# Mutations in a minibinder against a DUF6957 domain-containing protein

The target is a DUF6957 domain-containing protein.

Target sequence: MSNIDVQDIIGPSAVMQGSSVELHEAIRITKERFPGQSFCVVEDWVWLDLDAPDLITEELASEGQQPVMLLVFNALYDSSSSANHHWFRSTPLVEFNDGMFFLTAYKLYVLLGPGRRKTMSLSAVVRLF

Starting binder sequence: VNPRDLYGAFGMSPEEFQEKLLELIDAVLYGTIKDPGERERAKRLLLEMADLLLRVAAKAEQQ

This is the structural model for those sequences.
């Protein structure tokens, strides 16, 4: 699915502010705060609040997850060697800290600059897969 | 294993999976399934299909 098709599905969104720190400072802070953690420093991201049926939300909660996912259109740095996606979608949010650290079960996303925030129905989100 | 190959475990293409999942979400959300046994199976299937999408996303995250 191309970036243009994904942007059409998302549509209009609110601005949500990430961290204003510079990339190398973001990397330094992240390594200090989360030693050994796999992480990705990102810009041009979308915070997706999932408007899902209670059975989905309750299942996520039973696993320590929230009904929120991240879309990423630009990865500035990836602590792993395999960061070559045009865009990608995260797994659900576990914890969000300090206005910049979006933690999932598998990876930490460090949110830089202005991004977008949108509430989407489960049906709309399914179309992103 | 390619993340998209996980849809094959359901015996479906990604497009067939999406269409079926959208139908299932609609049926569960609007409560159109009257039989309690069928309703419970539909909810379980919805959770299984949602879990597949999460596994697709997890594969991408781990690469």
């Amino acid at each position: 699915m191309s970036n243009i098709d994904v942007q059409d599905i998302i549509g209009p969104s609110a601005v949500m502010q990430g961290s204003s720190v510079e990339l190398h400072e973001a990397i330094r802070i992240t390594k200090e705060r989360f030693p050994g953690q796999s992480f990705c420093v990102v810009e041009d991201w979308v915070w997706l609040d999932l408007d899902a049926p209670d059975l989905i939300t309750e299942e996520l909660a039973s696993e320590g997850q929230q009904p929120v996912m991240l879309l990423v259109f630009n990865a500035l740095y990836d602590s792993s060697s395999s960061a070559n996606h045009h865009w990608f979608r995260s797994t659900p949010l576990v914890e969000f800290n300090d206005g910049m650290f979006f933690l999932t079960a598998y990876k930490l996303y460090v949110l830089l600059g202005p991004g977008r925030r949108k509430t989407m129905s489960l049906s709309a989100v399914v179309r992103l897969f | 294993v390619n993340p998209r190959d996980l849809y094959g475990a359901f015996g479906m293409s990604p497009e067939e999976f999406q269409e079926k999942l959208l139908e299932l979400i609609d049926a569960v959300l609007y409560g159109t399934i009257k039989d309690p046994g069928e309703r419970e199976r539909a909810k379980r299937l919805l959770l299984e299909m949602a879990d597949l999408l999460l596994r697709v996303a997890a594969k991408a995250e781990q690469q």

All structures and binding outcomes here are computed rather than measured, so read each as a prediction.

## Q18W

Gln18, on the binder's second helix, only grazes target Val126, Arg127 and Phe129. The first mutant replaces it with tryptophan.

I'd call Q18W a predicted loss for binding relative to the starting design. The mutant has no reliable modeled placement on the target, so its contacts are unknown. The rigid indole ring may be too bulky here.

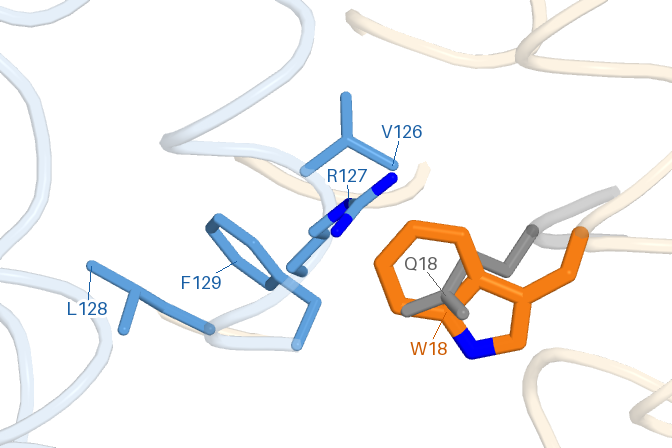
Q18W overlaid on the earlier pose, with the old side chain in gray, the new one in orange, and target Val126, Arg127, Leu128 and Phe129 in blue. Here and below, any dashes link polar atoms that lie close in one sampled model; only those that persist from model to model count as bonds in the text.

## E61A

Binder Glu61, on helix 3, lies against target Ser90 and Tyr106 and hydrogen-bonds to Thr91, Thr104 and Tyr109, as well as to the Thr91 backbone. This mutation trims it to alanine.

Computed for E61A: weaker binding than the running best, still the starting design. No dependable complex emerges. A methyl group cannot accept hydrogen bonds, so losing the carboxylate's network is the likely cost.

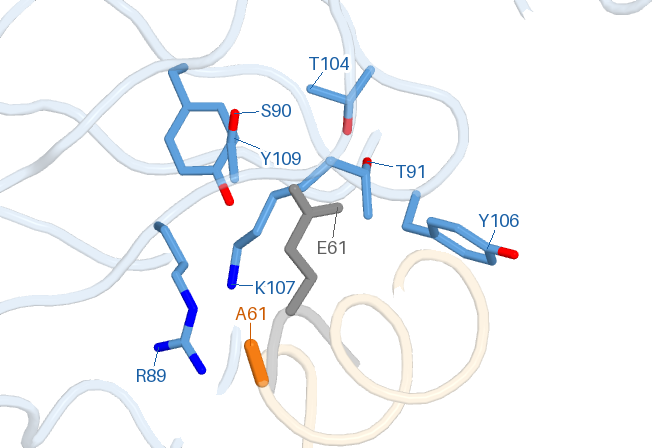
E61A overlaid on the earlier pose, near target Thr91, Thr104, Tyr106 and Tyr109.

## L47R

Leu47, on binder helix 3, rests against target Leu55 and Glu59. Here it becomes arginine.

With L47R, the binder is expected to bind less readily, and its placement is uncertain. Arginine could in principle pair with target Glu59, but the nonpolar contact with Leu55 probably matters more at this position.

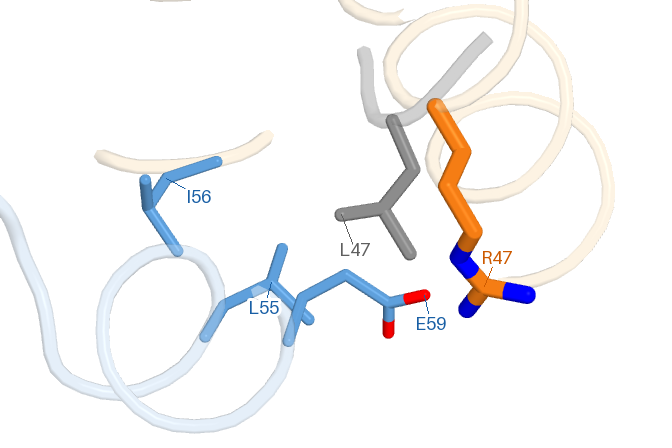
L47R beside target Leu55, Ile56 and Glu59.

## L53Q + E61Q + Q63S

Three binder residues change together. On helix 3, Leu53 touches target Phe129 and Glu61 holds the polar network around target Thr91. In the terminal loop, Gln63 just brushes target Ser80.

I'd expect this combination to lose to the running best. It gives no trustworthy pose. Glutamine makes position 53 more polar and removes the charge at 61; either could hurt, but their effects cannot be separated.

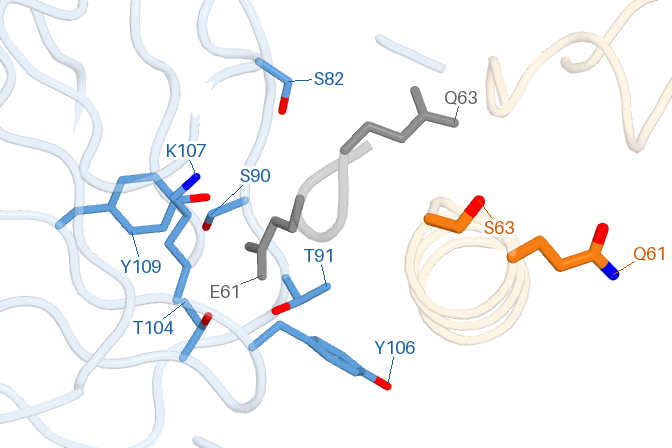
E61Q + Q63S overlaid on the earlier pose, with target Ser82, Thr91, Thr104 and Tyr109.

## L22Q

Binder Leu22, on helix 2, sits against Ser123 and Val126 of a target helix. Glutamine puts a polar amide on a side chain of similar size.

The computed result for L22Q is weaker binding. The docking is too uncertain to read, but an amide might lose water here without finding a compensating partner.

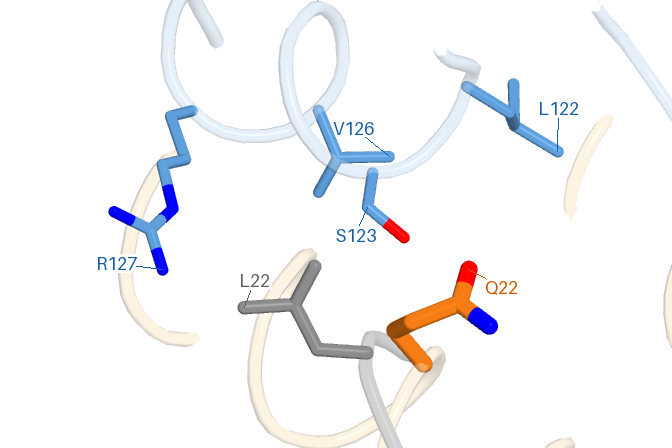
L22Q overlaid on the earlier pose, beside target Leu122, Ser123, Val126 and Arg127.

## E61Y

Binder Glu61, the hydrogen-bond partner of target Thr91, Thr104 and Tyr109, now becomes tyrosine.

Carrying E61Y, the binder is predicted to bind less readily, so the starting design remains the running best. No convincing bound arrangement appears. A single hydroxyl on a large ring is presumably a poor substitute for a compact, charged carboxylate.

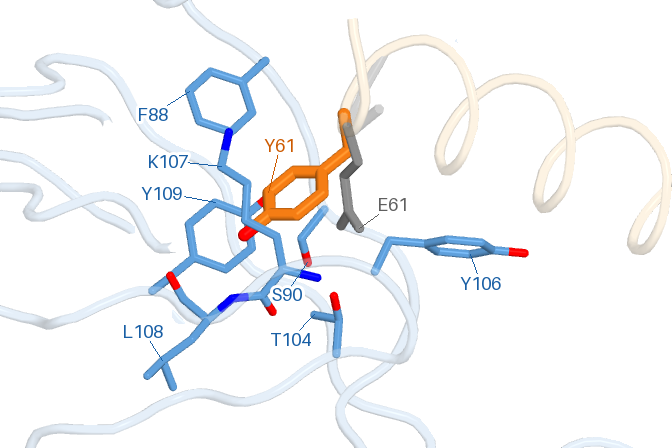
E61Y overlaid on the earlier pose, among target Ser90, Thr104, Tyr106 and Tyr109.

## D51R

The binder's Asp51, on helix 3, makes no consistent contact with the target. Arginine reverses its charge and extends its reach.

I'd call D51R a predicted winner by a large margin, and it becomes the running best. Arg51 forms a salt bridge with target Glu59, and elsewhere binder Arg4 gains a hydrogen bond to the backbone of target Phe129. The mutation probably turns an unfavorable pairing of nearby acids into an attraction.

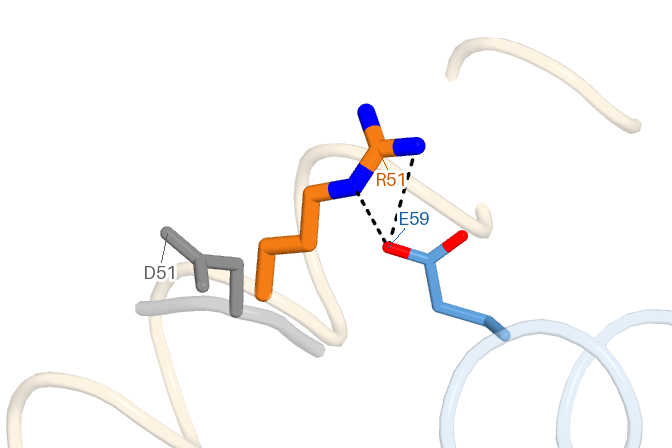
D51R with target Glu59.

## L22A

With D51R in place, binder Leu22, which contacts target Ser123 and Val126, is shortened to alanine.

Computed for L22A: tighter binding, so the mutation is carried forward. Ala22 touches only Ser123, but binder Ile25 now meets target Pro53 and Ser123. Binder Gln18 moves its hydrogen bond from the backbone of target Val126 to that of Phe129. A small side chain may let helix 2 settle more snugly, which the similarly sized swap from leucine to glutamine would not allow.

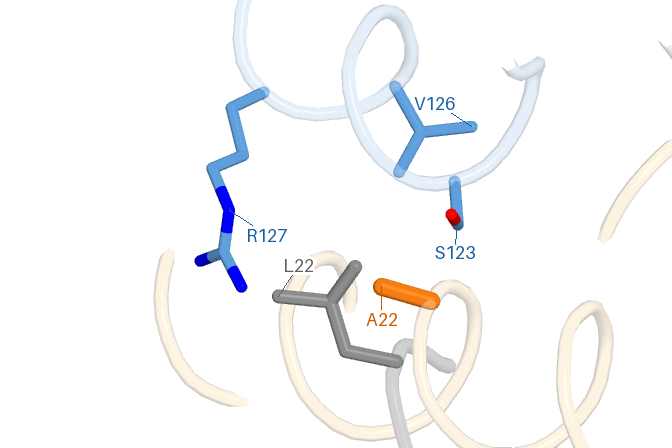
L22A facing target Ser123, Val126 and Arg127.

## L21M

Next door on helix 2, binder Leu21 leans on target Val126. Methionine offers a more flexible nonpolar chain.

With L21M, the binder is expected to bind about as before, and the running best keeps leucine. Met21 still touches Val126. Binder Leu54 gains contact with target Leu60, while binder Glu61 loses its packing against target Thr104. Either hydrophobic side chain seems adequate at position 21.

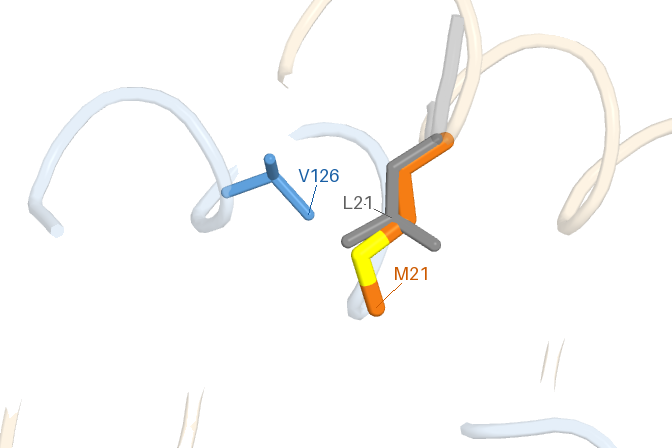
L21M against target Val126.

## A22W

Binder Ala22, tucked against target Ser123, is enlarged to tryptophan.

I'd call A22W a heavy predicted loss, and alanine stays. The binder can no longer be placed with confidence. Crowding against the target helix is the likely cause, consistent with alanine outperforming leucine here.

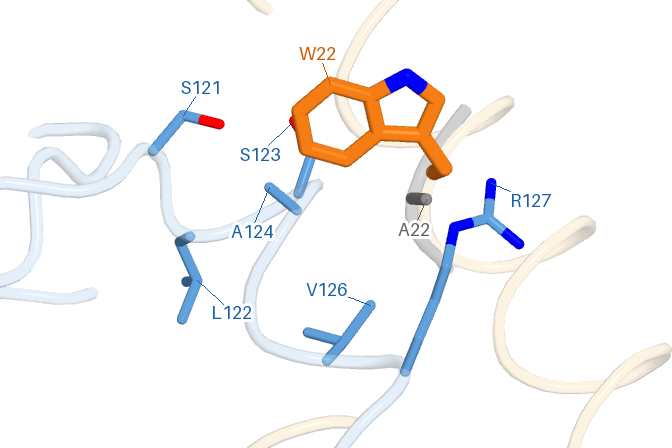
A22W overlaid on the earlier pose, with target Leu122, Ser123, Val126 and Arg127.

## E61D

In the running best, binder Glu61 hydrogen-bonds to target Thr91, Thr104 and Tyr109 and also touches Ser90, Tyr106 and Lys107. Aspartate keeps the charge but is one methylene shorter.

The computation gives much weaker binding for E61D. Asp61 keeps hydrogen bonds to the Thr91 backbone and Tyr109, but loses those to the threonine side chains, along with the packing. Binder Gln62 also loses contact with target Tyr106. Charge alone appears insufficient: the carboxylate needs glutamate's reach.

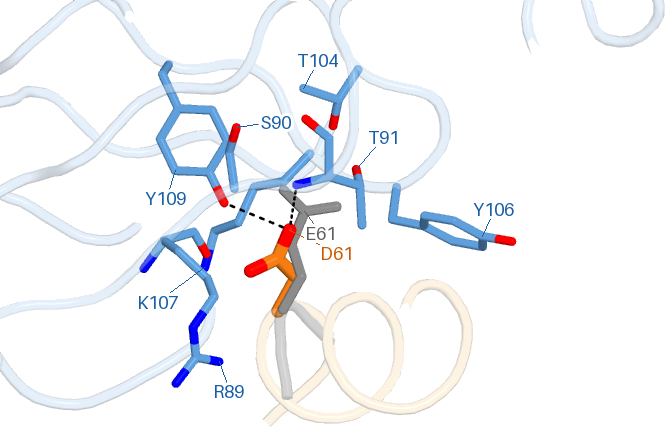
E61D among target Ser90, Thr91, Thr104, Tyr106 and Tyr109.

## D26S

Binder Asp26, on helix 2, hydrogen-bonds to target Ser123. This mutant substitutes the smaller, uncharged serine.

Bearing D26S, the binder is modeled to bind much as before, so Asp26 is retained. Ser26 has no lasting target contact. Binder Tyr7 and Phe17 reach target Val126 as Leu21 leaves it. Binder Gln18 takes over from Ala22 against target Ser123 and gives up its bond to the Phe129 backbone. These gains and losses may roughly cancel.

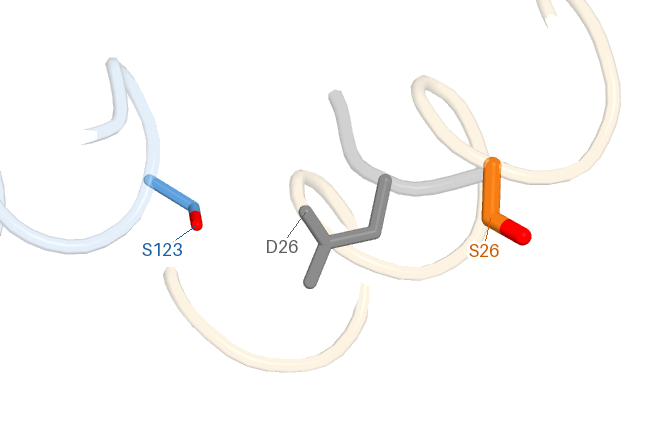
D26S beside target Ser123.

## A22D + E61Y + Q62I

This mutant alters helices 2 and 3 of the binder. Ala22 touches target Ser123, Glu61 occupies the polar site around target Thr91, and Gln62 lies against target Tyr106.

I'd expect this set to bind far more weakly than the running best. The binder shifts position: Asp22 hydrogen-bonds to target Ser123, Tyr61 meets target His85, and Ile62 skims target His86. Binder Pro3 and Tyr7 find new contacts, but Arg4 and Gln18 lose their bonds to the target's Phe129 backbone. E61Y is a plausible contributor, since it also hurts alone, though the other mutations may share the blame.

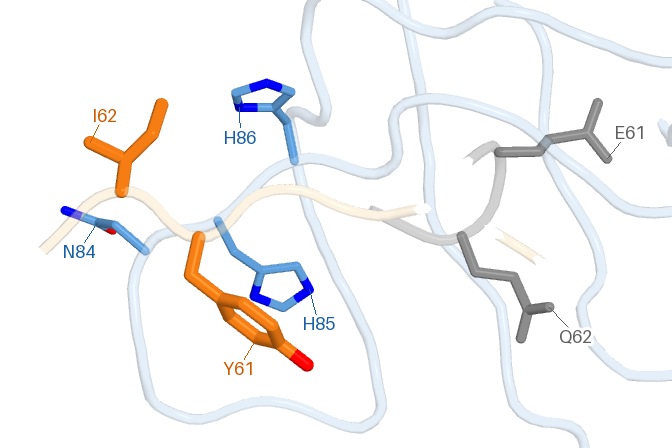
E61Y + Q62I with the old binder overlaid on the new pose, near target Asn84, His85 and His86.

## L53W

Binder Leu53, on helix 3, contacts target Val126 and Phe129 in the running best. It is replaced with tryptophan.

Computed for L53W: tighter binding, making this the new running best. Trp53 leaves Phe129 and spreads across target Met69, Arg89, Leu122, Val125 and Val126. The indole probably fills a largely nonpolar space that leucine only partly covers.

Other contacts adjust. Target Arg127 exchanges its contact with binder Gln18 for one with Ala22 and a salt bridge to Asp26. Gln18 bonds to the target's Val126 backbone again, and both it and binder Arg4 release the Phe129 backbone.

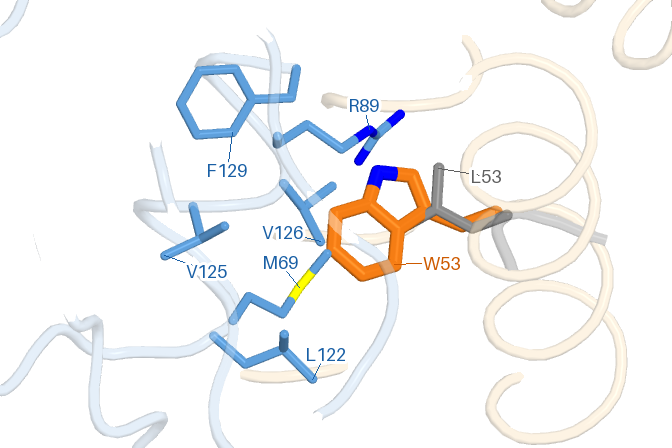
L53W with target Met69, Arg89, Leu122, Val125, Val126 and Phe129.

## E23Y

Binder Glu23, on helix 2, makes only glancing contact with target Arg127. Here it becomes tyrosine.

With E23Y, predicted binding is essentially unchanged, and the mutation is not kept. Tyr23 finds no steady partner on the target, which suggests that this position lies outside the working interface.

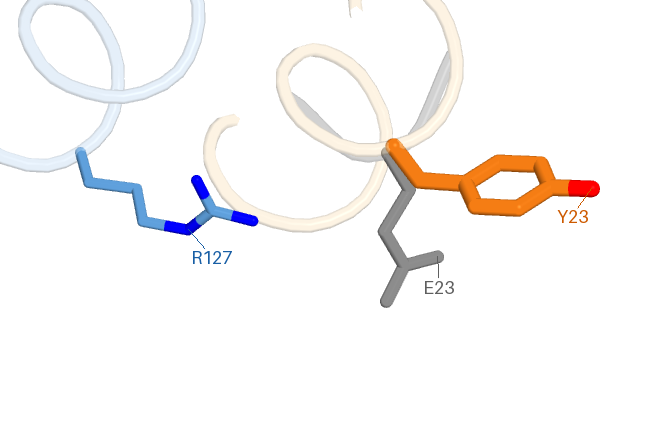
E23Y near target Arg127.

## A57L

Binder Ala57, one helical turn from Trp53, touches target Arg89. Leucine adds nonpolar bulk.

I'd call A57L neutral for predicted binding, so the running best keeps alanine. Leu57 touches target Met69 as well as Arg89. There seems to be room for it, but the contacts do not explain why the added packing brings no gain.

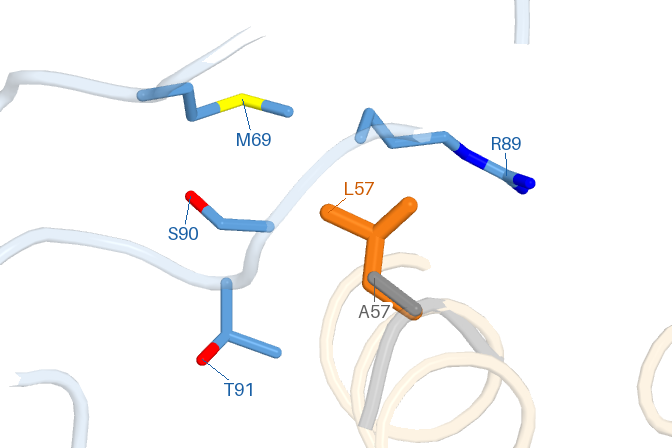
A57L beside target Met69, Arg89, Ser90 and Thr91.

## L29Q + K43R + A60E

On binder helix 2, Leu29 rests on target Pro53. On helix 3, Lys43 lies against target Leu55, while Ala60 has no regular target contact. All three change at once.

The computed outcome is tighter binding, and all three mutations join the running best. Gln29 touches target Ala52 and Pro53 and hydrogen-bonds to the target's Asp51. Arg43 stays against Leu55, and Glu60 forms a salt bridge with target Arg89. The new polar pairings plausibly help, but no mutant isolates them.

There are possible costs too. Binder Arg4 regains its bond to the target's Phe129 backbone but sits near the like charge of Arg89. Binder Val28 and Glu61 lose packing against target Pro53 and Tyr106, respectively.

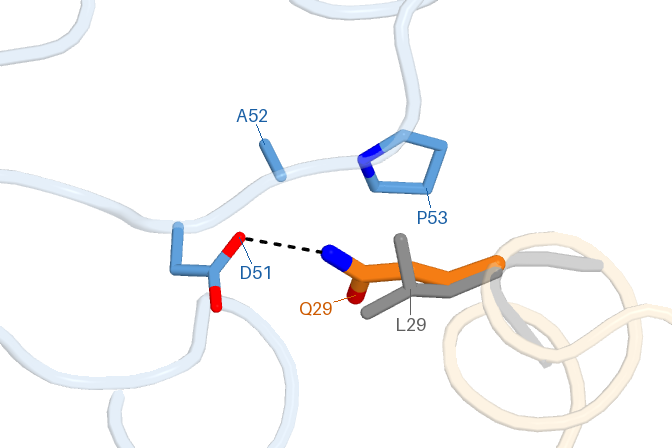
L29Q with target Asp51, Ala52 and Pro53.

## R51H

Binder Arg51, the salt-bridge partner of target Glu59, is exchanged for the shorter, mostly uncharged histidine.

Carrying R51H, the binder is expected to bind about as readily as before, and arginine stays. His51 hydrogen-bonds to Glu59 and lies against it. A full positive charge thus seems optional; the benefit of D51R may come from removing an acid and giving Glu59 a partner.

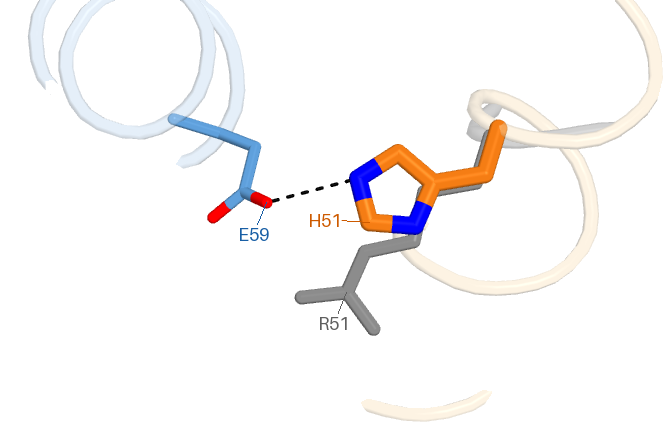
R51H with target Glu59.

## What the target wants from a binder

The best design overall carries L22A + L29Q + K43R + D51R + L53W + A60E. Its interface is modeled with confidence, and it is predicted to bind far better than the starting design.

Final binder sequence: VNPRDLYGAFGMSPEEFQEKLAELIDAVQYGTIKDPGERERARRLLLEMARLWLRVAAKEEQQ

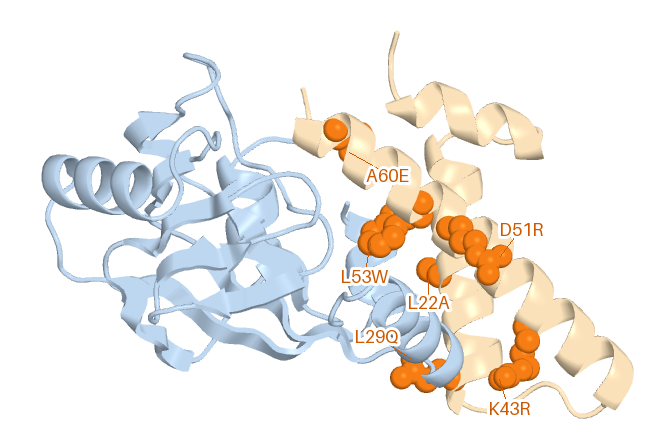
The whole final complex, with the target in pale blue, the binder in pale orange and the side chains that differ from the start as orange spheres.

On binder helix 3, the predictions favor glutamate at 61, where it reaches target Thr91, Thr104 and Tyr109, and arginine or histidine at 51, opposite target Glu59. They favor tryptophan at 53 over the target's nonpolar Met69, Leu122, Val125 and Val126, and leucine at 47 against target Leu55.

On helix 2, they favor a small alanine at 22, flanked by nonpolar side chains: leucine or methionine at 21, and Ile25, which is modeled in contact but never varied. Binder Gln29, Arg43 and Glu60 are favored as a group. The substitutions tried at binder positions 23, 26 and 57 make little difference.

The predictions argue against aspartate at binder position 51, tryptophan at 18 or 22, glutamine at 22 and arginine at 47. They also disfavor every tested replacement of Glu61, even the seemingly conservative aspartate.